Student: The target is SKIP4, an F-box/kelch-repeat protein from Arabidopsis thaliana: MACIVEDPQRAGQSNETQIALISGVPDDISKSCLARVPREYHMAMKCVSRRWRDFVCSDEMCDYRNEFNLAESWIYALCRDISGGVFLHMLNPFSSRRSWKRINDYPYIPMREGMGFAVLGKRLFVLGGCGWLEDATDEIYCYDAAMNTWFDVVPPLSTKRCYFACETLDGKIIAIGGLGLNPNAKRTWDIYDPLTRTCKSCSDVNIVPEMEDSFVMDGRIYIRGGVGGSSTAVYSASSGIWERMDDDMASGWRGPAVVVAGDLYVLDQTFGAKLTMWCKDTRMWIHIGKLSQLVMKQPCRLVSIGNSIFVIGKDCSTVVIDVENVRKNKMNGVMVCSSIPKTWDDDIDVISCKSVAI

The starting binder is a nanobody: QVQLQESGGGLVQPGGSLRLSCAASGFTFSNNEMSWVRQAPGEGREWVSAISTSGGSTYYADSVKGRFTIARDNVKNTLYLLMDSLKSDDTAVYYCARSTYKFGYFAMFDIWGQGTQVTVSS

Predicted complex (target, then binder):
């Protein structure tokens, strides 16, 4: 018994008469209606017809939803199970039954460590890494979140890397430093442009090779490395050069970081999961509060959607913090949080997490 | 039954030339964008070249641009890759594939041939 899904003719232009998206409705109006359907129903829409599937998966639909503020951000967690297998979990934070769901991991991502994880538009990238007793790789895996499938061919990095900083800036993925057989990888960075397949490799002797963590804020990539975060650097996209990080900012960066509405938040787990925010005007860290129920096993990862910070720990156990309310309530104390249950029956470590808006 | 069958691979000296062919059957060849993809030992898949349904547009990876030429014959349902100025780095298994989606050099395919080996060594 074979189930044939008809989409072999999607590539290329055709002059054939097309069946209307919705009978009796001009296509422009139909597209406006379909683009307004909540993302949770997009999988079902792909089953209606080939034209519906093509539109739902298209850049046109994503662009329309972004233009009209209809895009919905879902969270994707790069995970490792007890056997060392690497896979993705997905969370729709707007569902009434918020729960993590495992994404089909075919093709299989090899068992690797020190991988980069980045998002460009509707696509997730897993970059580089190294296997047990293996050197670093330049391989990239790419998942299209609108099509809900992996690409079969993805151009690699120009430099094999593991344990490197990996961020998206100005429509490109930037992979910085890390480890590998090439001794120059430690002081280089690759600028990966998926549209042009250009991968530009740059070097600077001032780059610290020991990369621990990074974030993007105001067109800059902030990087922390070395023992206890003793080495910091800032890459400025506008100038293309490396800058010195503010010493006061660096001194308070003692845990996972996330940027919400242009403001930097750090979860310092040294003293019982303390949330702090960098205040640019005073050049001081503001102590926002403690998460009384957030004694999570490390590692914890942060991702933001709107004014909410999602703190994701072991087994994808998740705490949601609304920082709009936290900022209005300037008291140092227990923060108001909500929670999302951990995954079923898995012993899962979260390597990295990102959000994708479609 | 839908099938792609490559031929024309072999051993060649650096600087030499080869012509690969891919015979298509079981689908309307002229309605489908086609690609060549290669895989060297121990490496990931690398997209090499693509051609539009009519043959009016051709695309090449930077690593082969100026050296390789893709062509199609929609009457004979055959895809070609003419490879000139071959280098040792071109050693790989070359696959003919039917494209379902392409985004820059990223690609998804639903039908693959079995591949033909090209070896460039002195």
């Amino acid at each position: 018994m074979a189930c044939i899904v008809e989409d072999p003719q999607r590539a290329g232009q055709s002059n054939e008469t097309q069946i209307a998206l919705i009978s009796g409705v001009p296509d422009d109006i139909s597209k406006s209606c379909l683009a307004r359907v909540p993302r949770e129903y997009h999988m079902a829409m792909k089953c209606v017809s080939r034209r519906w599937r093509d539109f739902v998966c298209s850049d046109e639909m994503c662009d329309y939803r972004n233009e009209f503020n209809l895009a919905e951000s879902w969270i994707y967690a790069l995970c490792r199970d007890i056997s060392g297998g690497v896979f993705l979990h997905m969370l729709n934070p707007f569902s009434s039954r918020r729960s993590w769901k495992r994404i089909n991991d075919y093709p299989y991502i090899p068992m690797r460590e020190g991988m980069g994880f980045a998002v460009l538009g509707k696509r997730l990238f897993v970059l580089g890494g190294c296997g047990w007793l293996e050197d670093a790789t330049d391989e990239i895996y790419c998942y299209d979140a609108a099509m809900n499938t992996w690409f079969d061919v993805v151009p690699p990095l120009s430099t094999k890397r593991c344990y490197f900083a990996c961020e998206t800036l100005d429509g490109k993925i930037i992979a910085i430093g890390g480890l590998g057989l090439n001794p120059n990888a430690k002081r280089t960075w690759d600028i990966y442009d998926p549209l042009t397949r250009t991968c530009k490799s740059c070097s600077d002797v001032n780059i610290v090779p020991e990369m621990e963590d990074s974030f993007v804020m105001d067109g800059r990539i902030y990087i922390r490395g070395g023992v206890g975060g003793s080495s910091t650097a800032v890459y400025s996209a506008s100038s293309g050069i490396w800058e010195r990080m503010d010493d006061d900012m660096a001194s308070g960066w003692r845990g996972p970081a996330v940027v919400v509405a242009g403001d930097l938040y750090v979860l310092d787990q040294t003293f019982g999961a303390k949330l702090t925010m960098w205040c640019k005007d005073t050049r001081m860290w503001i102590h926002i509060g403690k998460l009384s129920q957030l004694v999570m096993k490390q590692p914890c990862r942060l991702v933001s959607i709107g004014n909410s910070i999602f703190v994701i720990g072991k087994d994808c156990s998740t705490v949601v913090i609304d920082v709009e309310n936290v900022r209005k309530n300037k008291m140092n104390g227990v923060m108001v949080c909500s929670s999302i249950p951990k995954t079923w029956d898995d012993d899962i470590d979260v390597i990295s997490c990102k959000s994708v808006a479609i | 039954q839908v099938q792609l069958q490559e031929s024309g691979g072999g051993l060649v000296q650096p600087g030499g030339s080869l012509r690969l062919s891919c015979a298509a059957s079981g689908f309307t060849f002229s309605n489908n964008e086609m690609s060549w993809v290669r895989q060297a030992p121990g490496e990931g898949r690398e997209w090499v070249s693509a051609i539009s349904t009519s043959g009016g547009s051709t695309y090449y990876a930077d690593s082969v641009k100026g050296r390789f030429t893709i062509a199609r014959d929609n009457v004979k349902n055959t895809l070609y890759l003419l490879m000139d100025s071959l280098k040792s780095d071109d050693t790989a298994v070359y696959y003919c594939a039917r494209s379902t989606y392409k985004f820059g050099y990223f690609a998804m395919f639903d039908i693959w041939g079995q591949g033909t080996q090209v070896t460039v060594s002195s």

Where does it sit?

Tutor: Mainly on the strand and loops spanning target M147 to P155, plus nearby R123, F125 and Y192 to R197. Numbering is sequential along each chain, with no antibody scheme. All structures and outcomes here come from computation rather than experiment.

Student: In the binder's CDR3, F103 rests against target R123, F151 and L195, and M108 against target M147, T149 and F151. How does binding shift, if at all, with F103→G + M108→I?

Tutor: It is predicted to shift sharply downward, so the start remains the working design. No reliable pose emerges. Losing the ring and branching the methionine position could each spoil packing around target F151, but this variant cannot separate them.

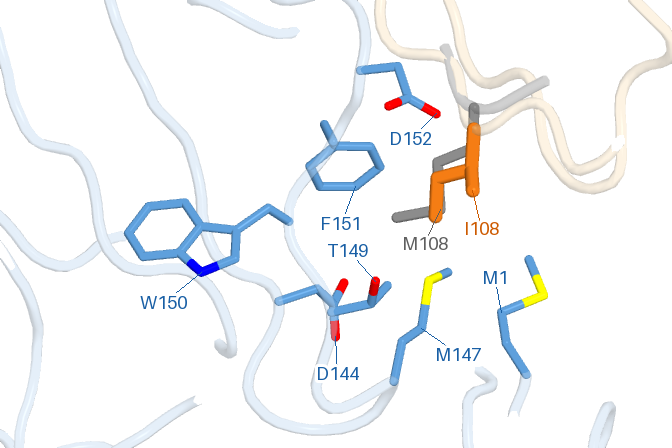
M108→I near target M147, T149 and F151, with the old side chain gray, the new one orange and target residues blue. The close-ups each come from a single predicted structure, whose polar contacts are dashed; a bond that most other predictions lack is treated as absent in the text.

Student: Binder S99, also in CDR3, grazes target A11, and F103 has those same three partners. Tell me plainly whether S99→I + F103→I helps or harms.

Tutor: Neither, really, in the prediction, and the pair is not kept. I99 finds no lasting partner, while I103 retains all three. The pose moves, adding framework contacts that include a salt bridge from binder D62 to target R197. An aliphatic group may suffice at 103, though the other changes could mask a cost.

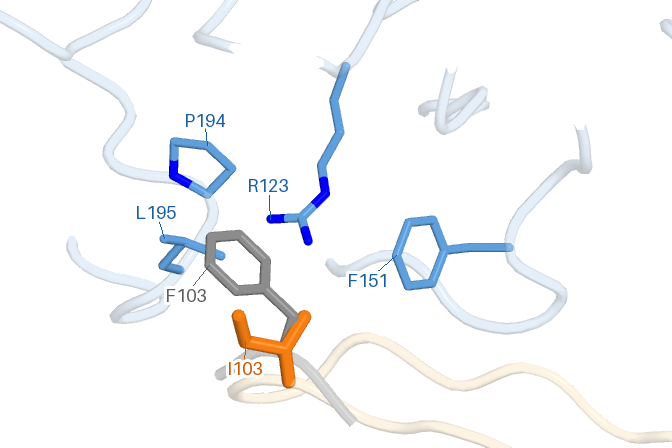
F103→I beside target R123, F151, P194 and L195.

Student: Binder E33 in CDR1 brushes target A11, and G104 in CDR3 just reaches target L195. Estimate whether E33→M + G104→Y improves, impairs or maintains binding.

Tutor: It likely impairs predicted binding, and both edits are dropped. The binder's placement becomes uncertain. Tyrosine might crowd a turn that needs glycine, or the glutamate might matter.

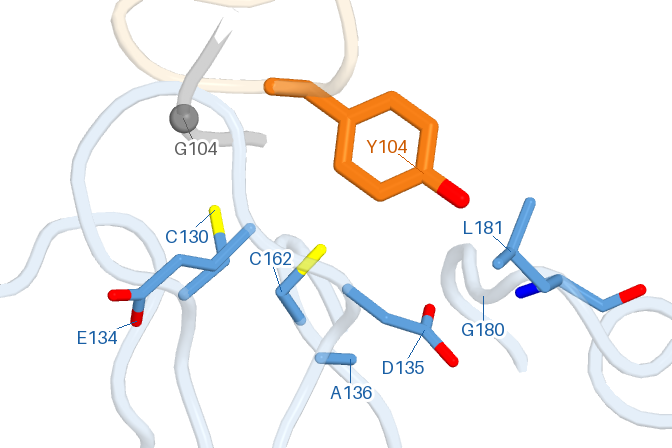
G104→Y near target E134, D135 and L181, with the old binder overlaid on the new pose.

Student: Binder N32 in CDR1 has no stable target contact, while F103 lies against target R123, F151 and L195. Would N32→H + F103→W bind less well than the working design?

Tutor: No, it is predicted to bind better, and it becomes the working design. H32 meets target P8, and W103 keeps the old partners while adding target F125 and P194. Binder W47 also reaches target V153. The larger indole plausibly covers more of this hydrophobic patch, but neither edit can take sole credit.

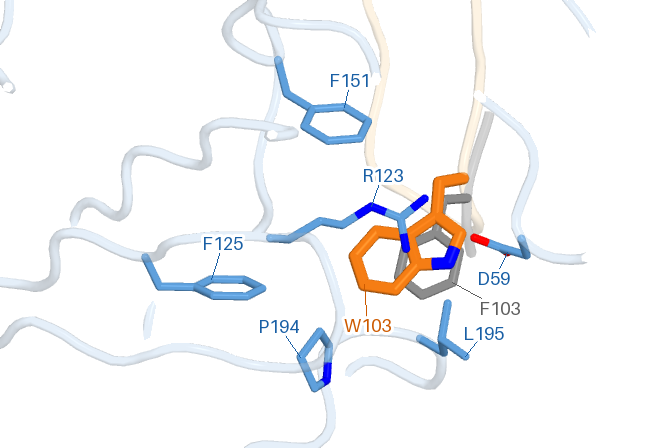
F103→W among target R123, F125, F151, P194 and L195.

Student: Binder F109 in CDR3 leans on target D152 and hydrogen-bonds to it through the backbone. Is binding preserved, improved or reduced following F109→M?

Tutor: Greatly reduced, by prediction, so F109 stays. There is no dependable pose. Methionine has the same backbone, which suggests that the ring helps hold the loop where that bond can form.

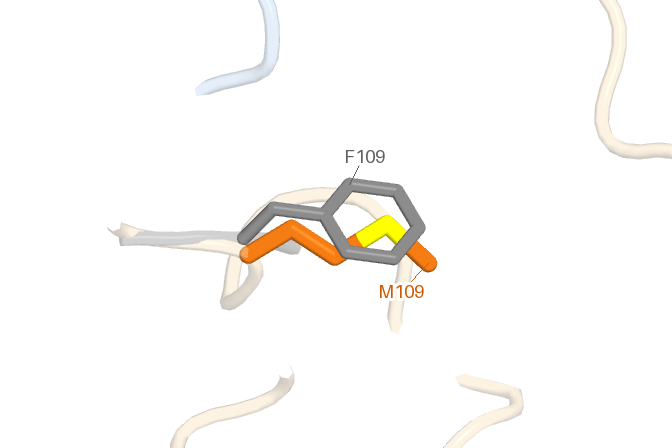
F109→M, with the old binder overlaid on the new pose and no target residue close enough to draw.

Student: Binder A107 in CDR3 makes backbone-to-backbone hydrogen bonds with target D152 and V153. Can you tell me how binding shifts with A107→H?

Tutor: Computed binding shifts far downward, and the edit is discarded. With no trustworthy pose, contacts cannot explain it. Perhaps the polar imidazole is poorly accommodated beside this backbone pairing.

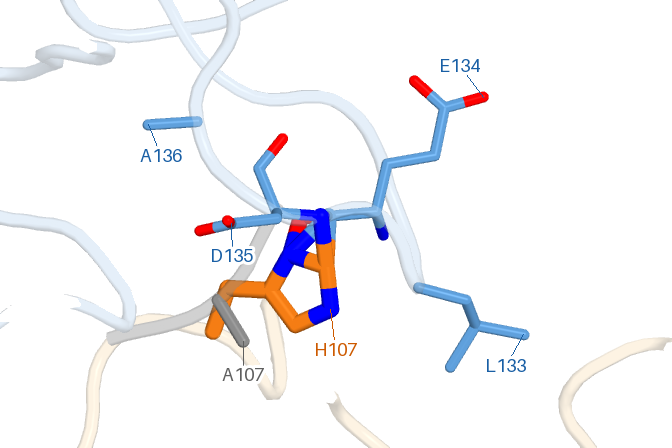
A107→H near target L133 to A136, with the old binder overlaid on the new pose.

Student: In the working design, binder E33 has no consistent target partner. Does E33→L help or harm?

Tutor: It harms predicted binding severely, leaving no settled pose, so E33 stays. Lost contacts don't account for this. Both variants with a hydrophobic residue here fare worse, so the glutamate may support the binder's own loop arrangement.

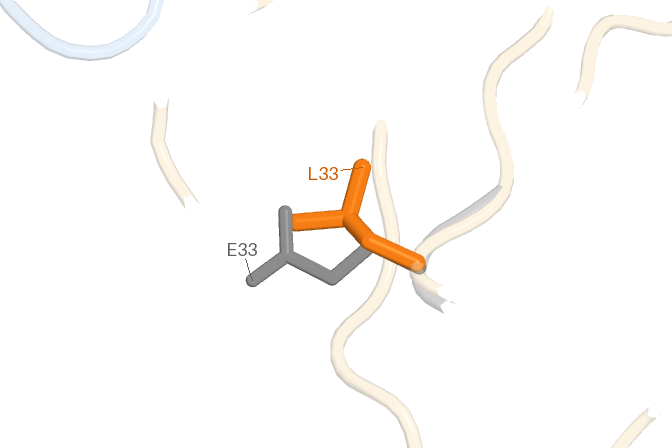
E33→L, with the old binder overlaid on the new pose and no target residue within drawing range.

Student: Binder F106 in CDR3 nestles among target F125, C142, F151, V154, P155 and P194. What is your estimate for F106→S?

Tutor: It is expected to impair binding greatly and is not kept. No convincing pose remains. A small, polar serine probably leaves that hydrophobic pocket unfilled.

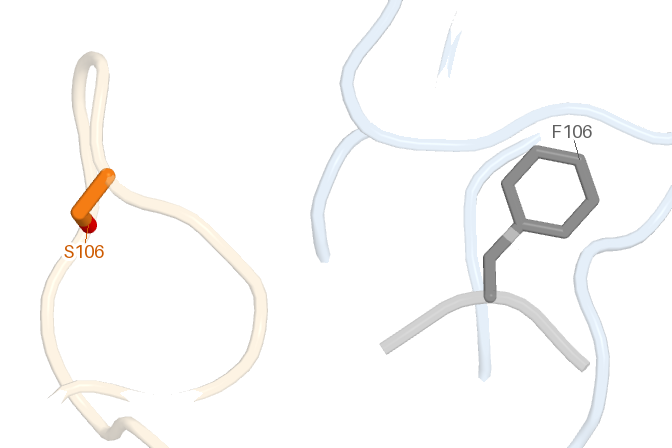
F106→S, with the old binder overlaid on the new pose and no target residue near enough to show.

Student: With binder F106 still in that pocket, would F106→I bind less well than the working design?

Tutor: Yes, far less well in the prediction, so phenylalanine stays. The pose is again unresolved. Hydrophobicity alone seems insufficient, and the pocket probably needs the reach and flat shape of the ring.

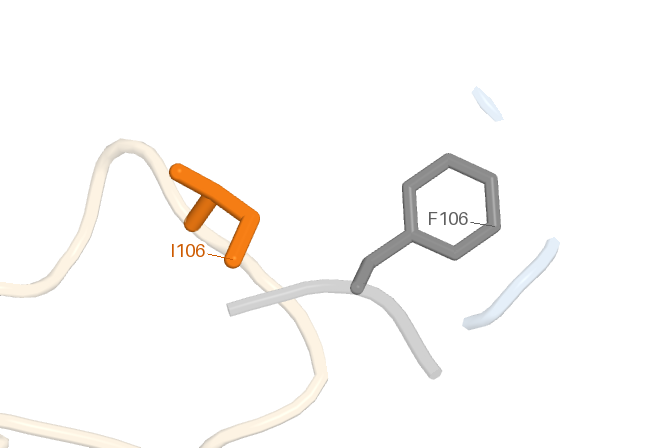
F106→I, with the old binder overlaid on the new pose and no target residue close enough to appear.

Student: Binder A107 still pairs with the backbone of target D152 and V153. Is binding preserved, improved or reduced following A107→W?

Tutor: Greatly improved, as modelled, and W107 joins the working design. The backbone pairing persists. Binder F109 now packs against target V153 instead of D152, and binder W47 loses its contact with V153. These small changes don't fully explain the gain. Given the histidine result, size alone is unlikely to decide matters; the broader, more hydrophobic indole may steady the loop.

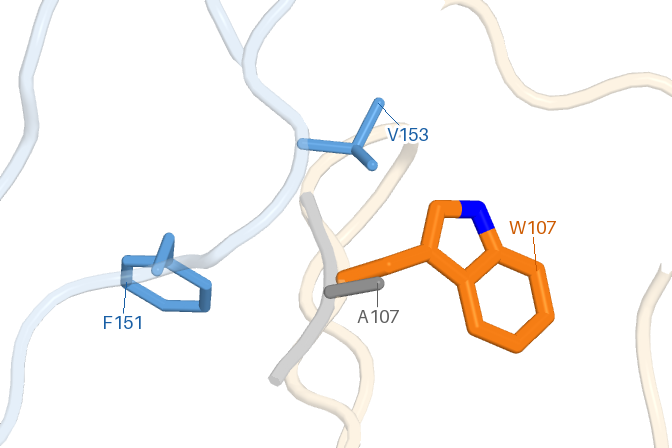
A107→W beside target F151 and V153.

Student: Binder M108 lies across target M147, T149 and F151. Which way, if any, does binding shift with M108→Y?

Tutor: Steeply downward, by prediction, so M108 stays. Tyrosine keeps target M147 and T149 but loses F151. The binder repositions, its I51 and G56 meeting target P8 to R10 while its V37 leaves target V153. A rigid ring probably cannot follow this surface as flexible methionine does.

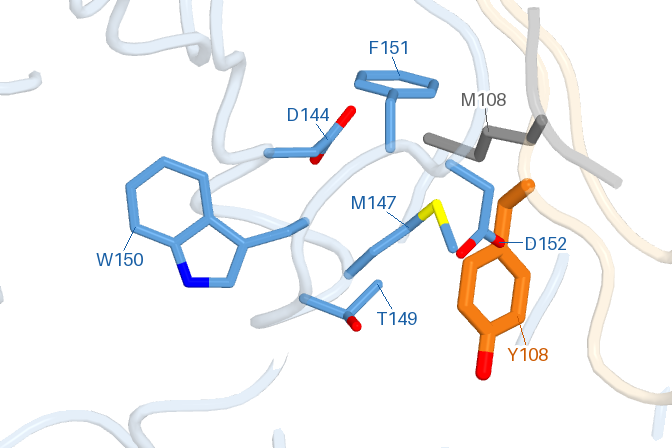
M108→Y near target M147, T149 and F151.

Student: Binder T53 in CDR2 makes no lasting target contact. Plainly, does T53→S help or harm?

Tutor: It helps predicted binding slightly and enters the working design. Serine, a methyl group smaller, only skims target P8, which hardly explains the gain.

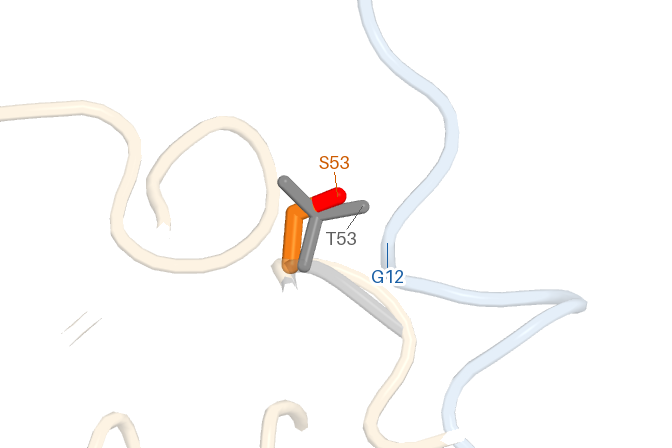
T53→S near target G12, with the old binder overlaid on the new pose.

Student: Binder N31 in CDR1 lightly touches target G12. Estimate whether N31→Q improves, impairs or maintains binding.

Tutor: It likely impairs modelled binding a little, so N31 stays. Yet the longer glutamine hydrogen-bonds to the backbone of target Q9 and A11 and packs along Q9 to A11. Binder E33 and G44 also gain hydrogen bonds, to target E6 and E139 respectively. The added contacts don't explain a decline, though the target's N-terminal stretch may be flexible and costly to pin down.

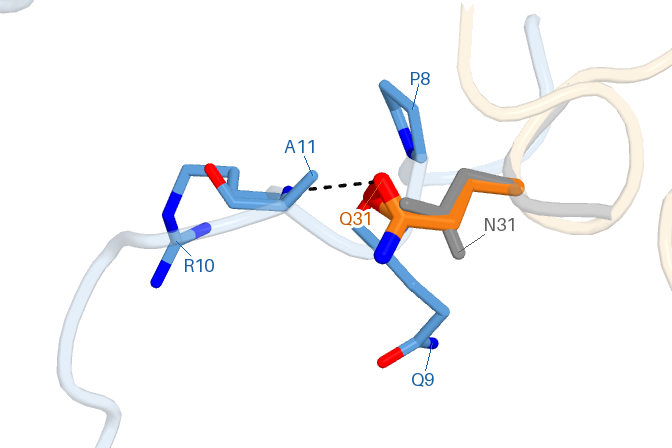
N31→Q beside target P8 to A11, with the old binder overlaid on the new pose.

Student: Binder S54 in CDR2 has no regular partner, and M108 still touches target M147, T149 and F151. Would S54→Y + M108→V bind less well than the working design?

Tutor: Yes, predicted binding is far weaker, and neither edit is kept. In an altered pose, Y54 meets target Q9, while V108 touches target A2 and F151 but loses M147 and T149. Binder F106 also loses target Y192. Valine may be too short to span methionine's patch, although Y54 could share the blame.

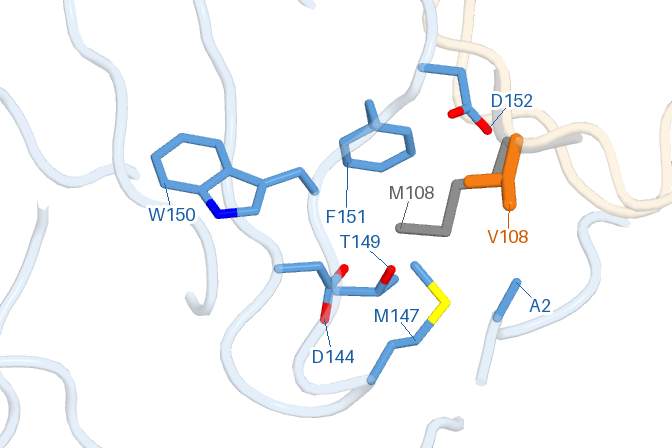
M108→V near target A2, M147, T149 and F151.

Student: Which design comes out best overall?

Tutor: The one carrying N32→H + T53→S + F103→W + A107→W. It is predicted to bind far better than the start, with a confidently modelled interface: QVQLQESGGGLVQPGGSLRLSCAASGFTFSNHEMSWVRQAPGEGREWVSAISSSGGSTYYADSVKGRFTIARDNVKNTLYLLMDSLKSDDTAVYYCARSTYKWGYFWMFDIWGQGTQVTVSS

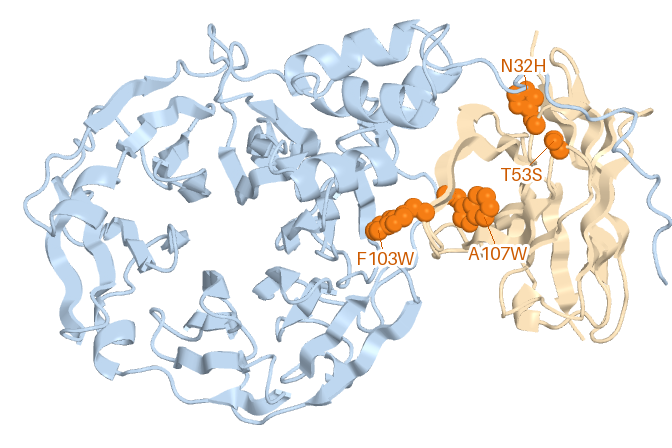
The whole final complex, with the target pale blue, the binder pale orange and side chains that differ from the start as orange spheres.

Student: So what does this target want from a binder?

Tutor: The predictions favor an aromatic-rich CDR3 that covers the hydrophobic surface around target F151 and pairs with the backbone of target D152 and V153. On the binder, that means phenylalanine in the pocket at 106, tryptophan at 107, flexible methionine at 108 and phenylalanine at 109. Tryptophan at 103 is favored together with histidine at 32, and serine at 53 adds a little. Binder Y101 hydrogen-bonds to target R123, and binder Y105 lies against target P155, T196 and R197, though no variant probes either tyrosine.

The predictions argue against serine or isoleucine at binder 106, histidine at 107, tyrosine at 108, methionine at 109 and leucine at 33. Glycine at 103, tyrosine at 54 or 104 and branched residues at 108 are suspect, but only from paired edits. Extra contacts with the target's N-terminal stretch bring no dependable predicted gain, so preserving the fit of CDR3 comes first.